A nanobody against 7,8-dihydroneopterin aldolase, one candidate at a time

The target is 7,8-dihydroneopterin aldolase from Pseudomonadota, an enzyme of folate synthesis. Every structure and binding outcome here is predicted by a model rather than measured.

Target sequence: MSPMDDVVFIDGLRTQALIGVYDFERNGPQPLVFDVEMTMDTRAAGSSDALGDTVDYAVVAQTIEQLCAGSAFALVEALAETIAAHLLRAFPIRTVALRVTKPQAVPAARGVGVRIVRHAA

Starting nanobody: EVQLVESGGGLVQPGGSLRLSCAASGFNFKIYFMSWVRQAPGKGLEWVATIRYGESRVDYVDSVKGRFTISRDNAKKSLYLQMNSLRAEDTAVYYCAKINLFNDLIDYRGQGTLVTVSS

The predicted pose of the binder on its target:
């Protein structure tokens, strides 16, 4: 395990996906909210002031949006696993913490969802 | 419509150099892994190189390491392969390939550009 816990993050990324097990959920995309934390050593980028030494969070956000657009999972857990695995494979990060929220699934709640943490192999 | 158009192939002597280019359109280029694959006469497709998020994440088949450099320009939606110290065994049609986000399989490839390494 690394003692360094620098994080590049995205808070509250709003997108939509076909997600859920119920018939009404299968009729079209619903809103999802993502919170993403990507653990890496940011000192190189801090010294160089070079985008190539860090993770471009705009690319990460667009990647998440495209994965959502191309998916039709029943469970937010499966979508979360797919996204986390892709980010670890695509970007030079040690750990991803990913929270996926369905803001409309339980009207009495602000949102429901899953939070997972996955590590590079 | 996804389009990938390779260029830069030609006839070159052993030890020479060529730079291949691929112009991409019809998709959000910067979020996709891109690869070069090649097909020698009478052979199957061979993976040559892949570039992931940016130039810090590249991989090569062993036979081209140290000789070939893959690069990309996301603003120009272009993929490149710099080929140095060319050998007869590098003779092939070279294809630019877009890699699927969900798996490591090729979504699309171009028509290819022929590289011939001969005396």
């Amino acid at each position: 395990m690394s003692p360094m816990d620098d994080v590049v993050f995205i808070d509250g990324l709003r997108t939509q996906a076909l997600i859920g097990v119920y018939d009404f959920e299968r009729n079209g995309p619903q809103p999802l909210v993502f919170d993403v934390e990507m653990t890496m050593d940011t000192r190189a980028a801090g010294s160089s002031d070079a985008l190539g030494d860090t993770v471009d969070y705009a690319v990460v956000a667009q990647t998440i949006e495209q994965l959502c657009a191309g998916s039709a999972f029943a469970l937010v857990e499966a979508l979360a696993e797919t996204i986390a695995a892709h980010l670890l494979r695509a970007f030079p990060i040690r750990t991803v913490a990913l929270r996926v929220t369905k803001p409309q699934a339980v009207p009495a709640a602000r949102g429901v969802g899953v939070r997972i943490v996955r590590h590079a192999a | 419509e996804v389009q990938l158009v390779e260029s830069g192939g030609g006839l070159v002597q052993p030890g020479g150099s060529l730079r291949l280019s691929c112009a991409a359109s019809g998709f959000n280029f910067k979020i996709y892994f891109m690869s070069w694959v090649r097909q020698a006469p009478g052979k199957g497709l061979e993976w040559v190189a892949t570039i992931r998020y940016g130039e810090s994440r590249v991989d090569y088949v062993d036979s081209v390491k140290g000789r070939f450099t893959i690069s990309r320009d996301n603003a120009k939606k272009s993929l490149y392969l710099q080929m140095n110290s060319l050998r007869a065994e590098d003779t092939a049609v070279y294809y630019c390939a877009k890699i699927n986000l969900f798996n490591d399989l090729i979504d699309y490839r171009g028509q290819g550009t022929l590289v011939t390494v001969s005396s």

Numbering runs sequentially along each chain, not by an antibody scheme. The nanobody starts out lying across two target helices. In CDR1, Asn28 and Ile31 meet target Gln62, while Phe33 rests on the other helix. In CDR2, Arg52 and Tyr53 hydrogen-bond to the target's backbone, and Arg57 touches its Pro92. In CDR3, Leu101 and Phe102 gather around target Leu67. Each candidate modifies the working design, meaning the best so far, and is compared with it.

Problem: What does I31Y/F33S/R57P/D104Y do?

Solution: It ranks far lower, with no reliable placement on the target. Binder Ile31 had fitted against target Gln62 and Gln66, and Phe33 against target His86, Arg89 and Ala90. Enlarging one while shrinking the other may spoil that fit.

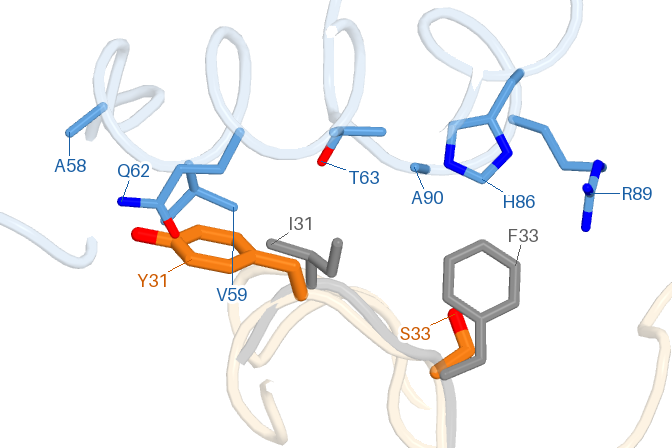
I31Y/F33S overlaid on the earlier pose near target Gln62 and Arg89, with old side chains gray, new ones orange and target residues blue. Each close-up shows one of several predicted models, with close polar atoms joined by dashes; the text goes by what most predictions agree on, which may be fewer bonds.

Problem: How does Y53H/R57M/L101Q/D104Q fare?

Solution: This candidate also ranks far lower, and its pose is uncertain. Binder Tyr53 had covered target Val59 and Phe91, and Leu101 target Leu67. More polar replacements may suit these greasy surfaces poorly, though none is tested alone.

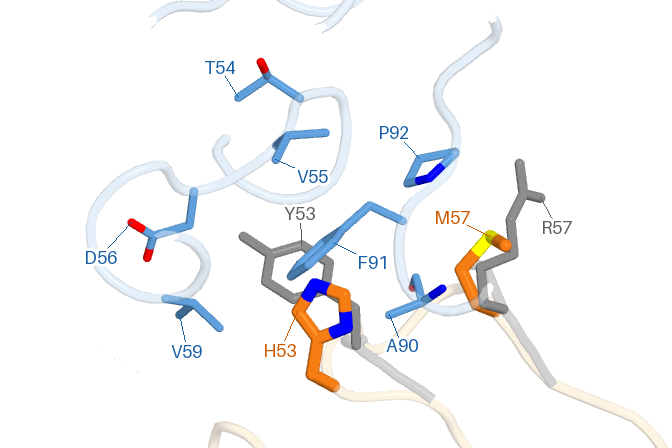
Y53H/R57M overlaid on the earlier pose near target Asp56, Phe91 and Pro92.

Problem: What about R52W alone?

Solution: It ranks far lower. Binder Arg52 had donated a hydrogen bond to the backbone of target Arg89, whereas tryptophan only leans on target Ala90. In this setting, the packing apparently cannot repay the lost bond.

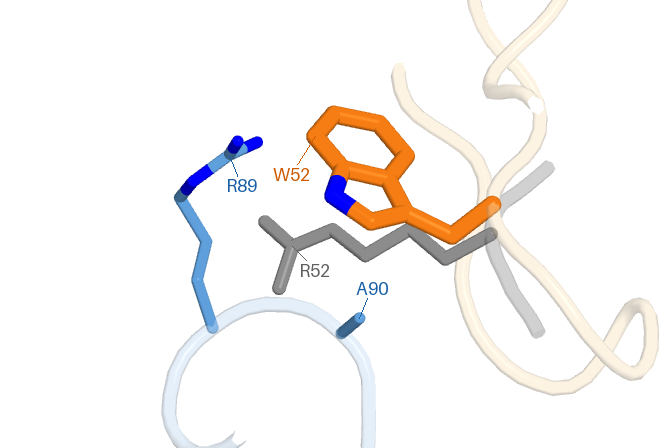
R52W beside target Arg89 and Ala90.

Problem: Where does N28S/F33R/Y53H/D104N land?

Solution: Far lower, without a dependable pose. Binder Asn28 and Tyr53 had both supplied hydrogen bonds, and F33R puts a positive charge where a ring lay against target Arg89. Repulsion is one possible contributor.

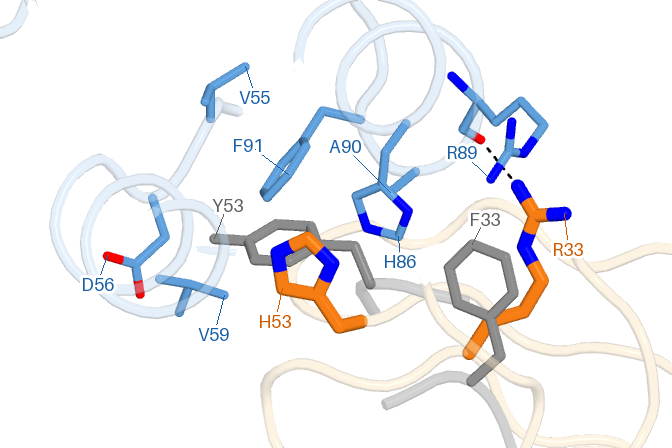
Y53H/F33R with target Asp56, His86, Arg89 and Phe91.

Problem: What follows from F33P/G54N/V58I/L105E?

Solution: The candidate ranks lower. Proline loses binder Phe33's packing, and the other replacements make no lasting contact. Binder Arg57 gains contact with target Ala90, but Arg52 now sits near the like charge of target Arg89, which may add to the cost.

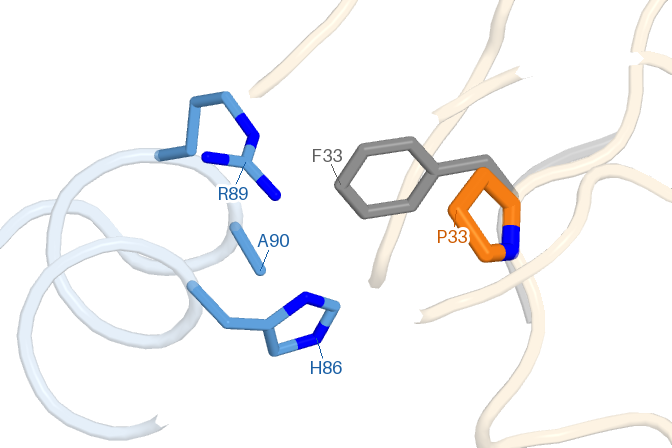
F33P beside target His86, Arg89 and Ala90.

Problem: How does Y53D/R57G/F102W compare?

Solution: It ranks far lower and cannot be placed with confidence. Binder Phe102 had nestled among target Leu67, Gly70, Ser71 and Thr82, where tryptophan may be too bulky. The new Asp53 could also repel target Asp56.

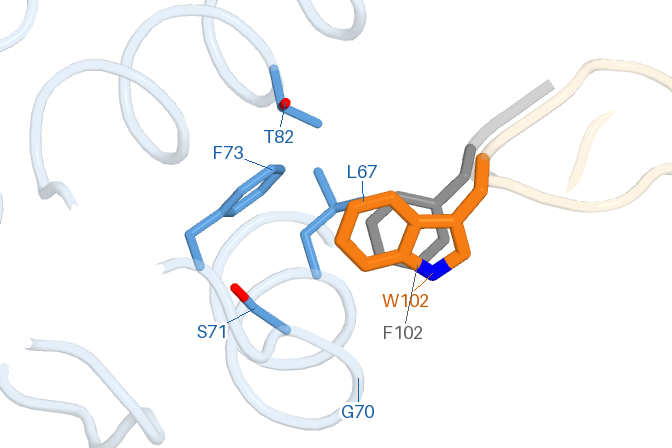
F102W among target Leu67, Gly70, Ser71 and Thr82.

Problem: What happens with Y32F/L101F/D104N?

Solution: The result ranks far lower, its pose unresolved. Binder Tyr32 and Asp104 had only grazed the target, so suspicion falls on replacing Leu101, whose place against target Gln66 and Leu67 may not accommodate a rigid ring.

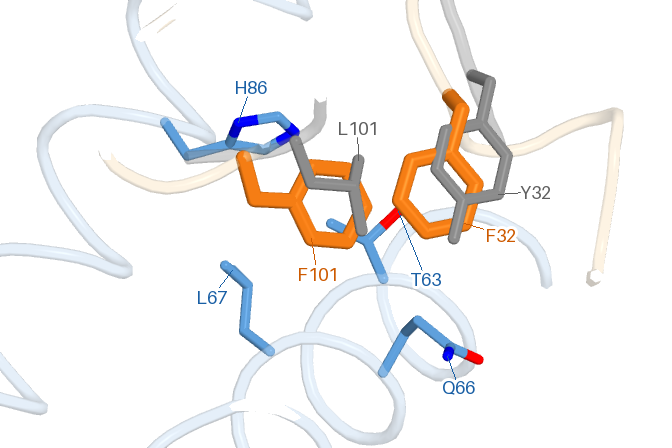
L101F/Y32F near target Gln66, Leu67 and His86.

Problem: And Y32L/F33L/F102R?

Solution: This ranks far lower too, with no trustworthy pose. Three aromatic rings leave the binder, and arginine at 102 would bring a charge into the uncharged patch around target Leu67, a plausible penalty.

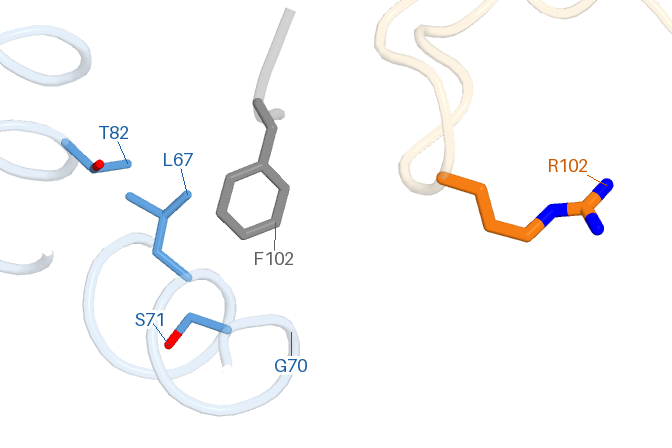
F102R overlaid on the earlier pose near target Leu67, Gly70, Ser71 and Thr82.

Problem: What does D104L do by itself?

Solution: It ranks lower. Leucine settles against target Arg89, which the aspartate only brushed, but binder Leu101 loses its backbone hydrogen bond to target His86. The new packing seems to come at a neighbor's expense.

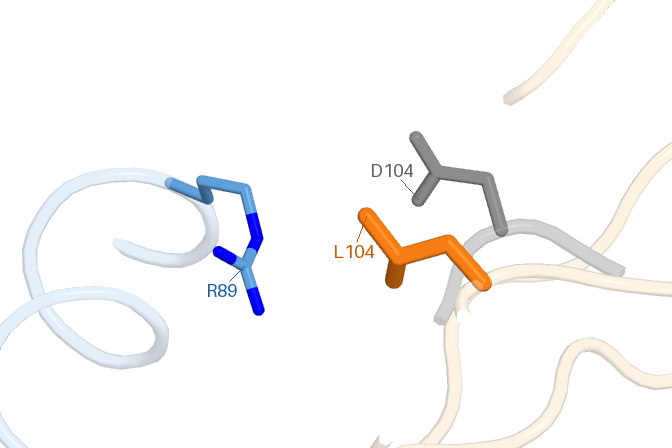
D104L beside target Arg89.

Problem: How does Y53P fare?

Solution: It ranks higher and becomes the working design. The binder gives up tyrosine's bond to the backbone of target Asp56 and its packing there and on Val59 and Phe91. Proline rests on target Ala90 instead, and binder Leu101 adds packing against target His86. A smaller residue may let the loops sit closer to that helix.

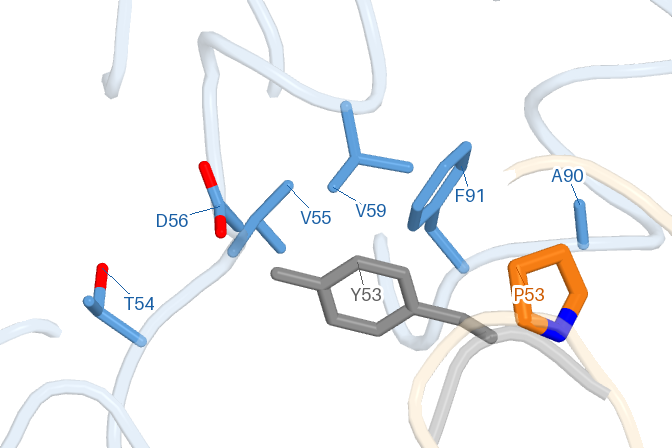
Y53P with target Asp56, Val59, Ala90 and Phe91.

Problem: Where does I31H/Y32V/F102L land?

Solution: Far lower, with no convincing pose. Binder Ile31 had lain along target Gln62, Thr63 and Gln66. Histidine changes its shape and polarity, while leucine at 102 may underfill the site by target Gly70.

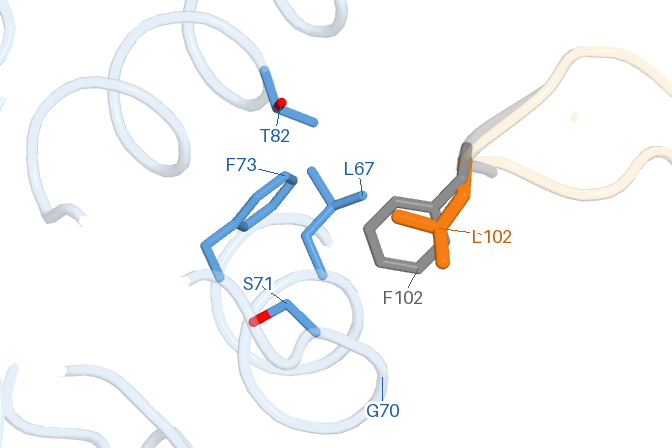
F102L overlaid on the earlier pose near target Leu67, Gly70 and Thr82.

Problem: What comes of F33Y/R57M/L101Q/F102L?

Solution: The candidate ranks far lower, and its placement is unclear. Methionine's side chain cannot reproduce the hydrogen bond binder Arg57 now makes to target Phe91's backbone. Altering both hydrophobic residues over target Leu67 may also hurt.

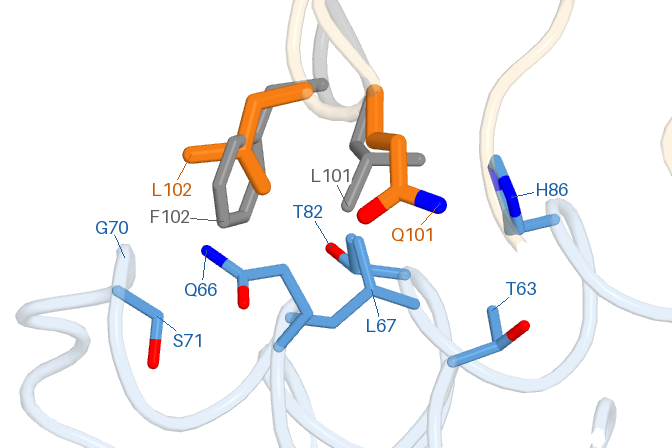
L101Q/F102L near target Gln66, Leu67, Thr82 and His86.

Problem: How does I31T/P53N/L101Y/D104A compare?

Solution: It ranks far lower and finds no reliable pose. In the working design, binder Asp104 forms a salt bridge with target Arg89, which alanine cannot keep. Three packing residues change as well, so the cause stays open.

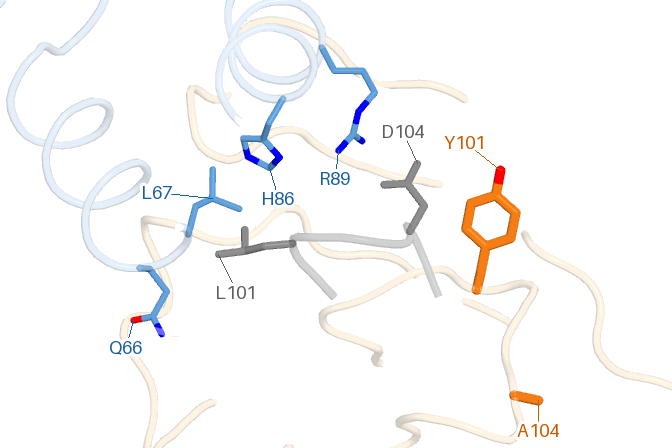
L101Y/D104A overlaid on the earlier pose near target Leu67, His86 and Arg89.

Problem: What about R52F/R57A/L101Y?

Solution: It ranks far lower, again with an uncertain pose. Both binder arginines had bonded to the target backbone, at Arg89 and Phe91, and neither new side chain can do so. Tyrosine may also crowd binder Leu101's site.

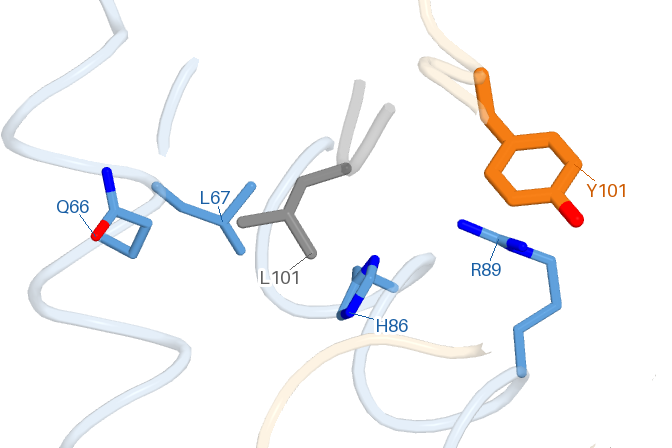
L101Y among target Gln66, Leu67, His86 and Arg89.

Problem: What happens with R52W/R57Q/D104Y?

Solution: This ranks higher, and all three replacements carry forward. Binder Trp52 packs against target Ala90 and, unlike before, keeps the hydrogen bond to target Arg89's backbone. Binder Tyr104 trades the salt bridge for packing on target His86 and Arg89, plus a hydrogen bond to His86. Binder Gln57 loses the arginine's contacts. Since R52W alone ranked far lower, its value probably depends on its neighbors.

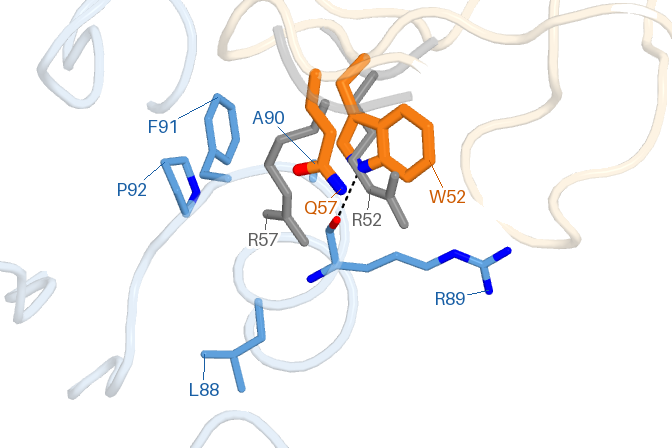
R52W/R57Q beside target Arg89, Ala90, Phe91 and Pro92.

Problem: How does F33A/P53S/G54S/L105E fare?

Solution: It ranks higher and becomes the working design. Binder Ala33 gives up the ring's packing, Ser53 shifts from target Ala90 to Phe91, and Glu105 makes no steady contact. Where glycine only brushed target Ala90, binder Ser54 bonds to it backbone to backbone and touches target Phe91 and Pro92. Binder Gln57 takes over the bond to target Arg89's backbone from Trp52, which now packs on that residue. Hydrogen bonds from binder Lys30 to target Gln62 and binder Leu101 to target His86 disappear, so a snugger CDR2 may outweigh them.

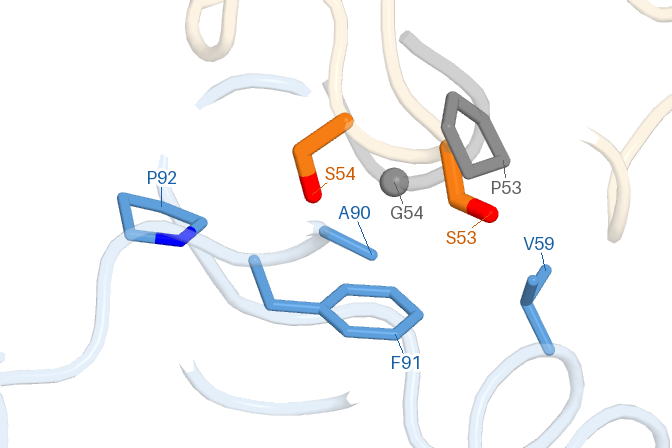
G54S/P53S with target Val59, Ala90, Phe91 and Pro92.

Problem: What does W52D do?

Solution: It ranks far lower. Aspartate still touches target Ala90 but loses tryptophan's packing on target Arg89, and binder Ser54 slips off target Pro92. An opposite charge apparently cannot substitute for a broad ring against this arginine.

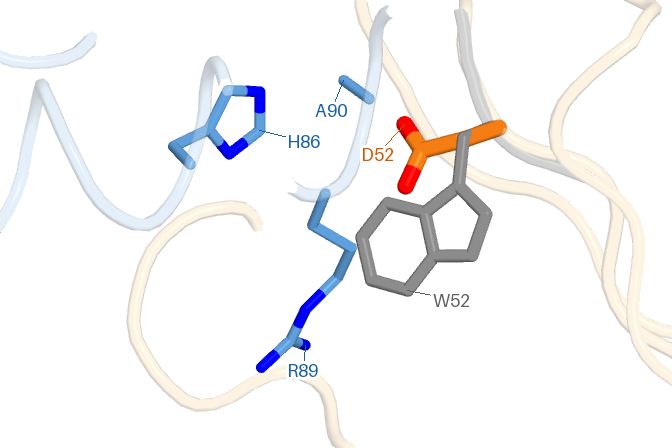
W52D beside target His86, Arg89 and Ala90.

The best design overall carries F33A/R52W/Y53S/G54S/R57Q/D104Y/L105E. It ranks far higher than the start, with a confidently predicted interface.

Final sequence: EVQLVESGGGLVQPGGSLRLSCAASGFNFKIYAMSWVRQAPGKGLEWVATIWSSESQVDYVDSVKGRFTISRDNAKKSLYLQMNSLRAEDTAVYYCAKINLFNYEIDYRGQGTLVTVSS

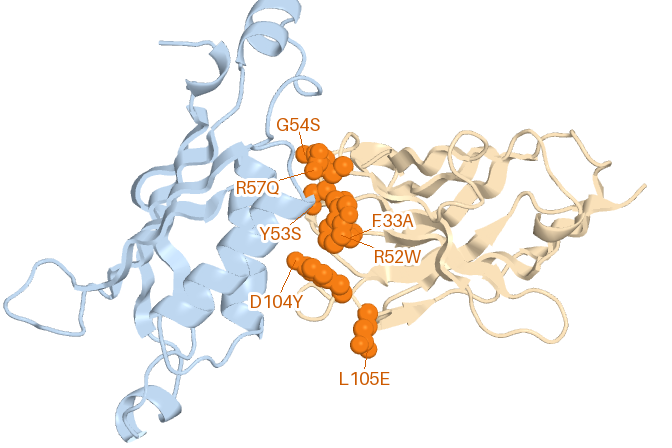
The final complex, with the target pale blue, the binder pale orange and side chains that differ from the start as orange spheres.

The predictions favor a binder that covers the helix around target Leu67 with hydrophobic side chains, namely Ile31, Leu101 and Phe102, while binder Asn28 hydrogen-bonds to target Gln62. Every candidate replacing any of these ranks far lower, though always with other replacements present.

Along target His86 to Pro92, they favor aromatic rings at binder positions 52 and 104 against target Arg89, small residues at 53 and 54, and hydrogen bonds to the exposed target backbone from Ser54 and Gln57. Most of these features arrive in groups and may depend on one another.

The clearest thing to avoid is aspartate at binder position 52. The predictions also caution against extra bulk or polarity at 101 and 102, and against hydrophobic replacements at 52 or 104 that gain packing but leave a lost hydrogen bond unreplaced.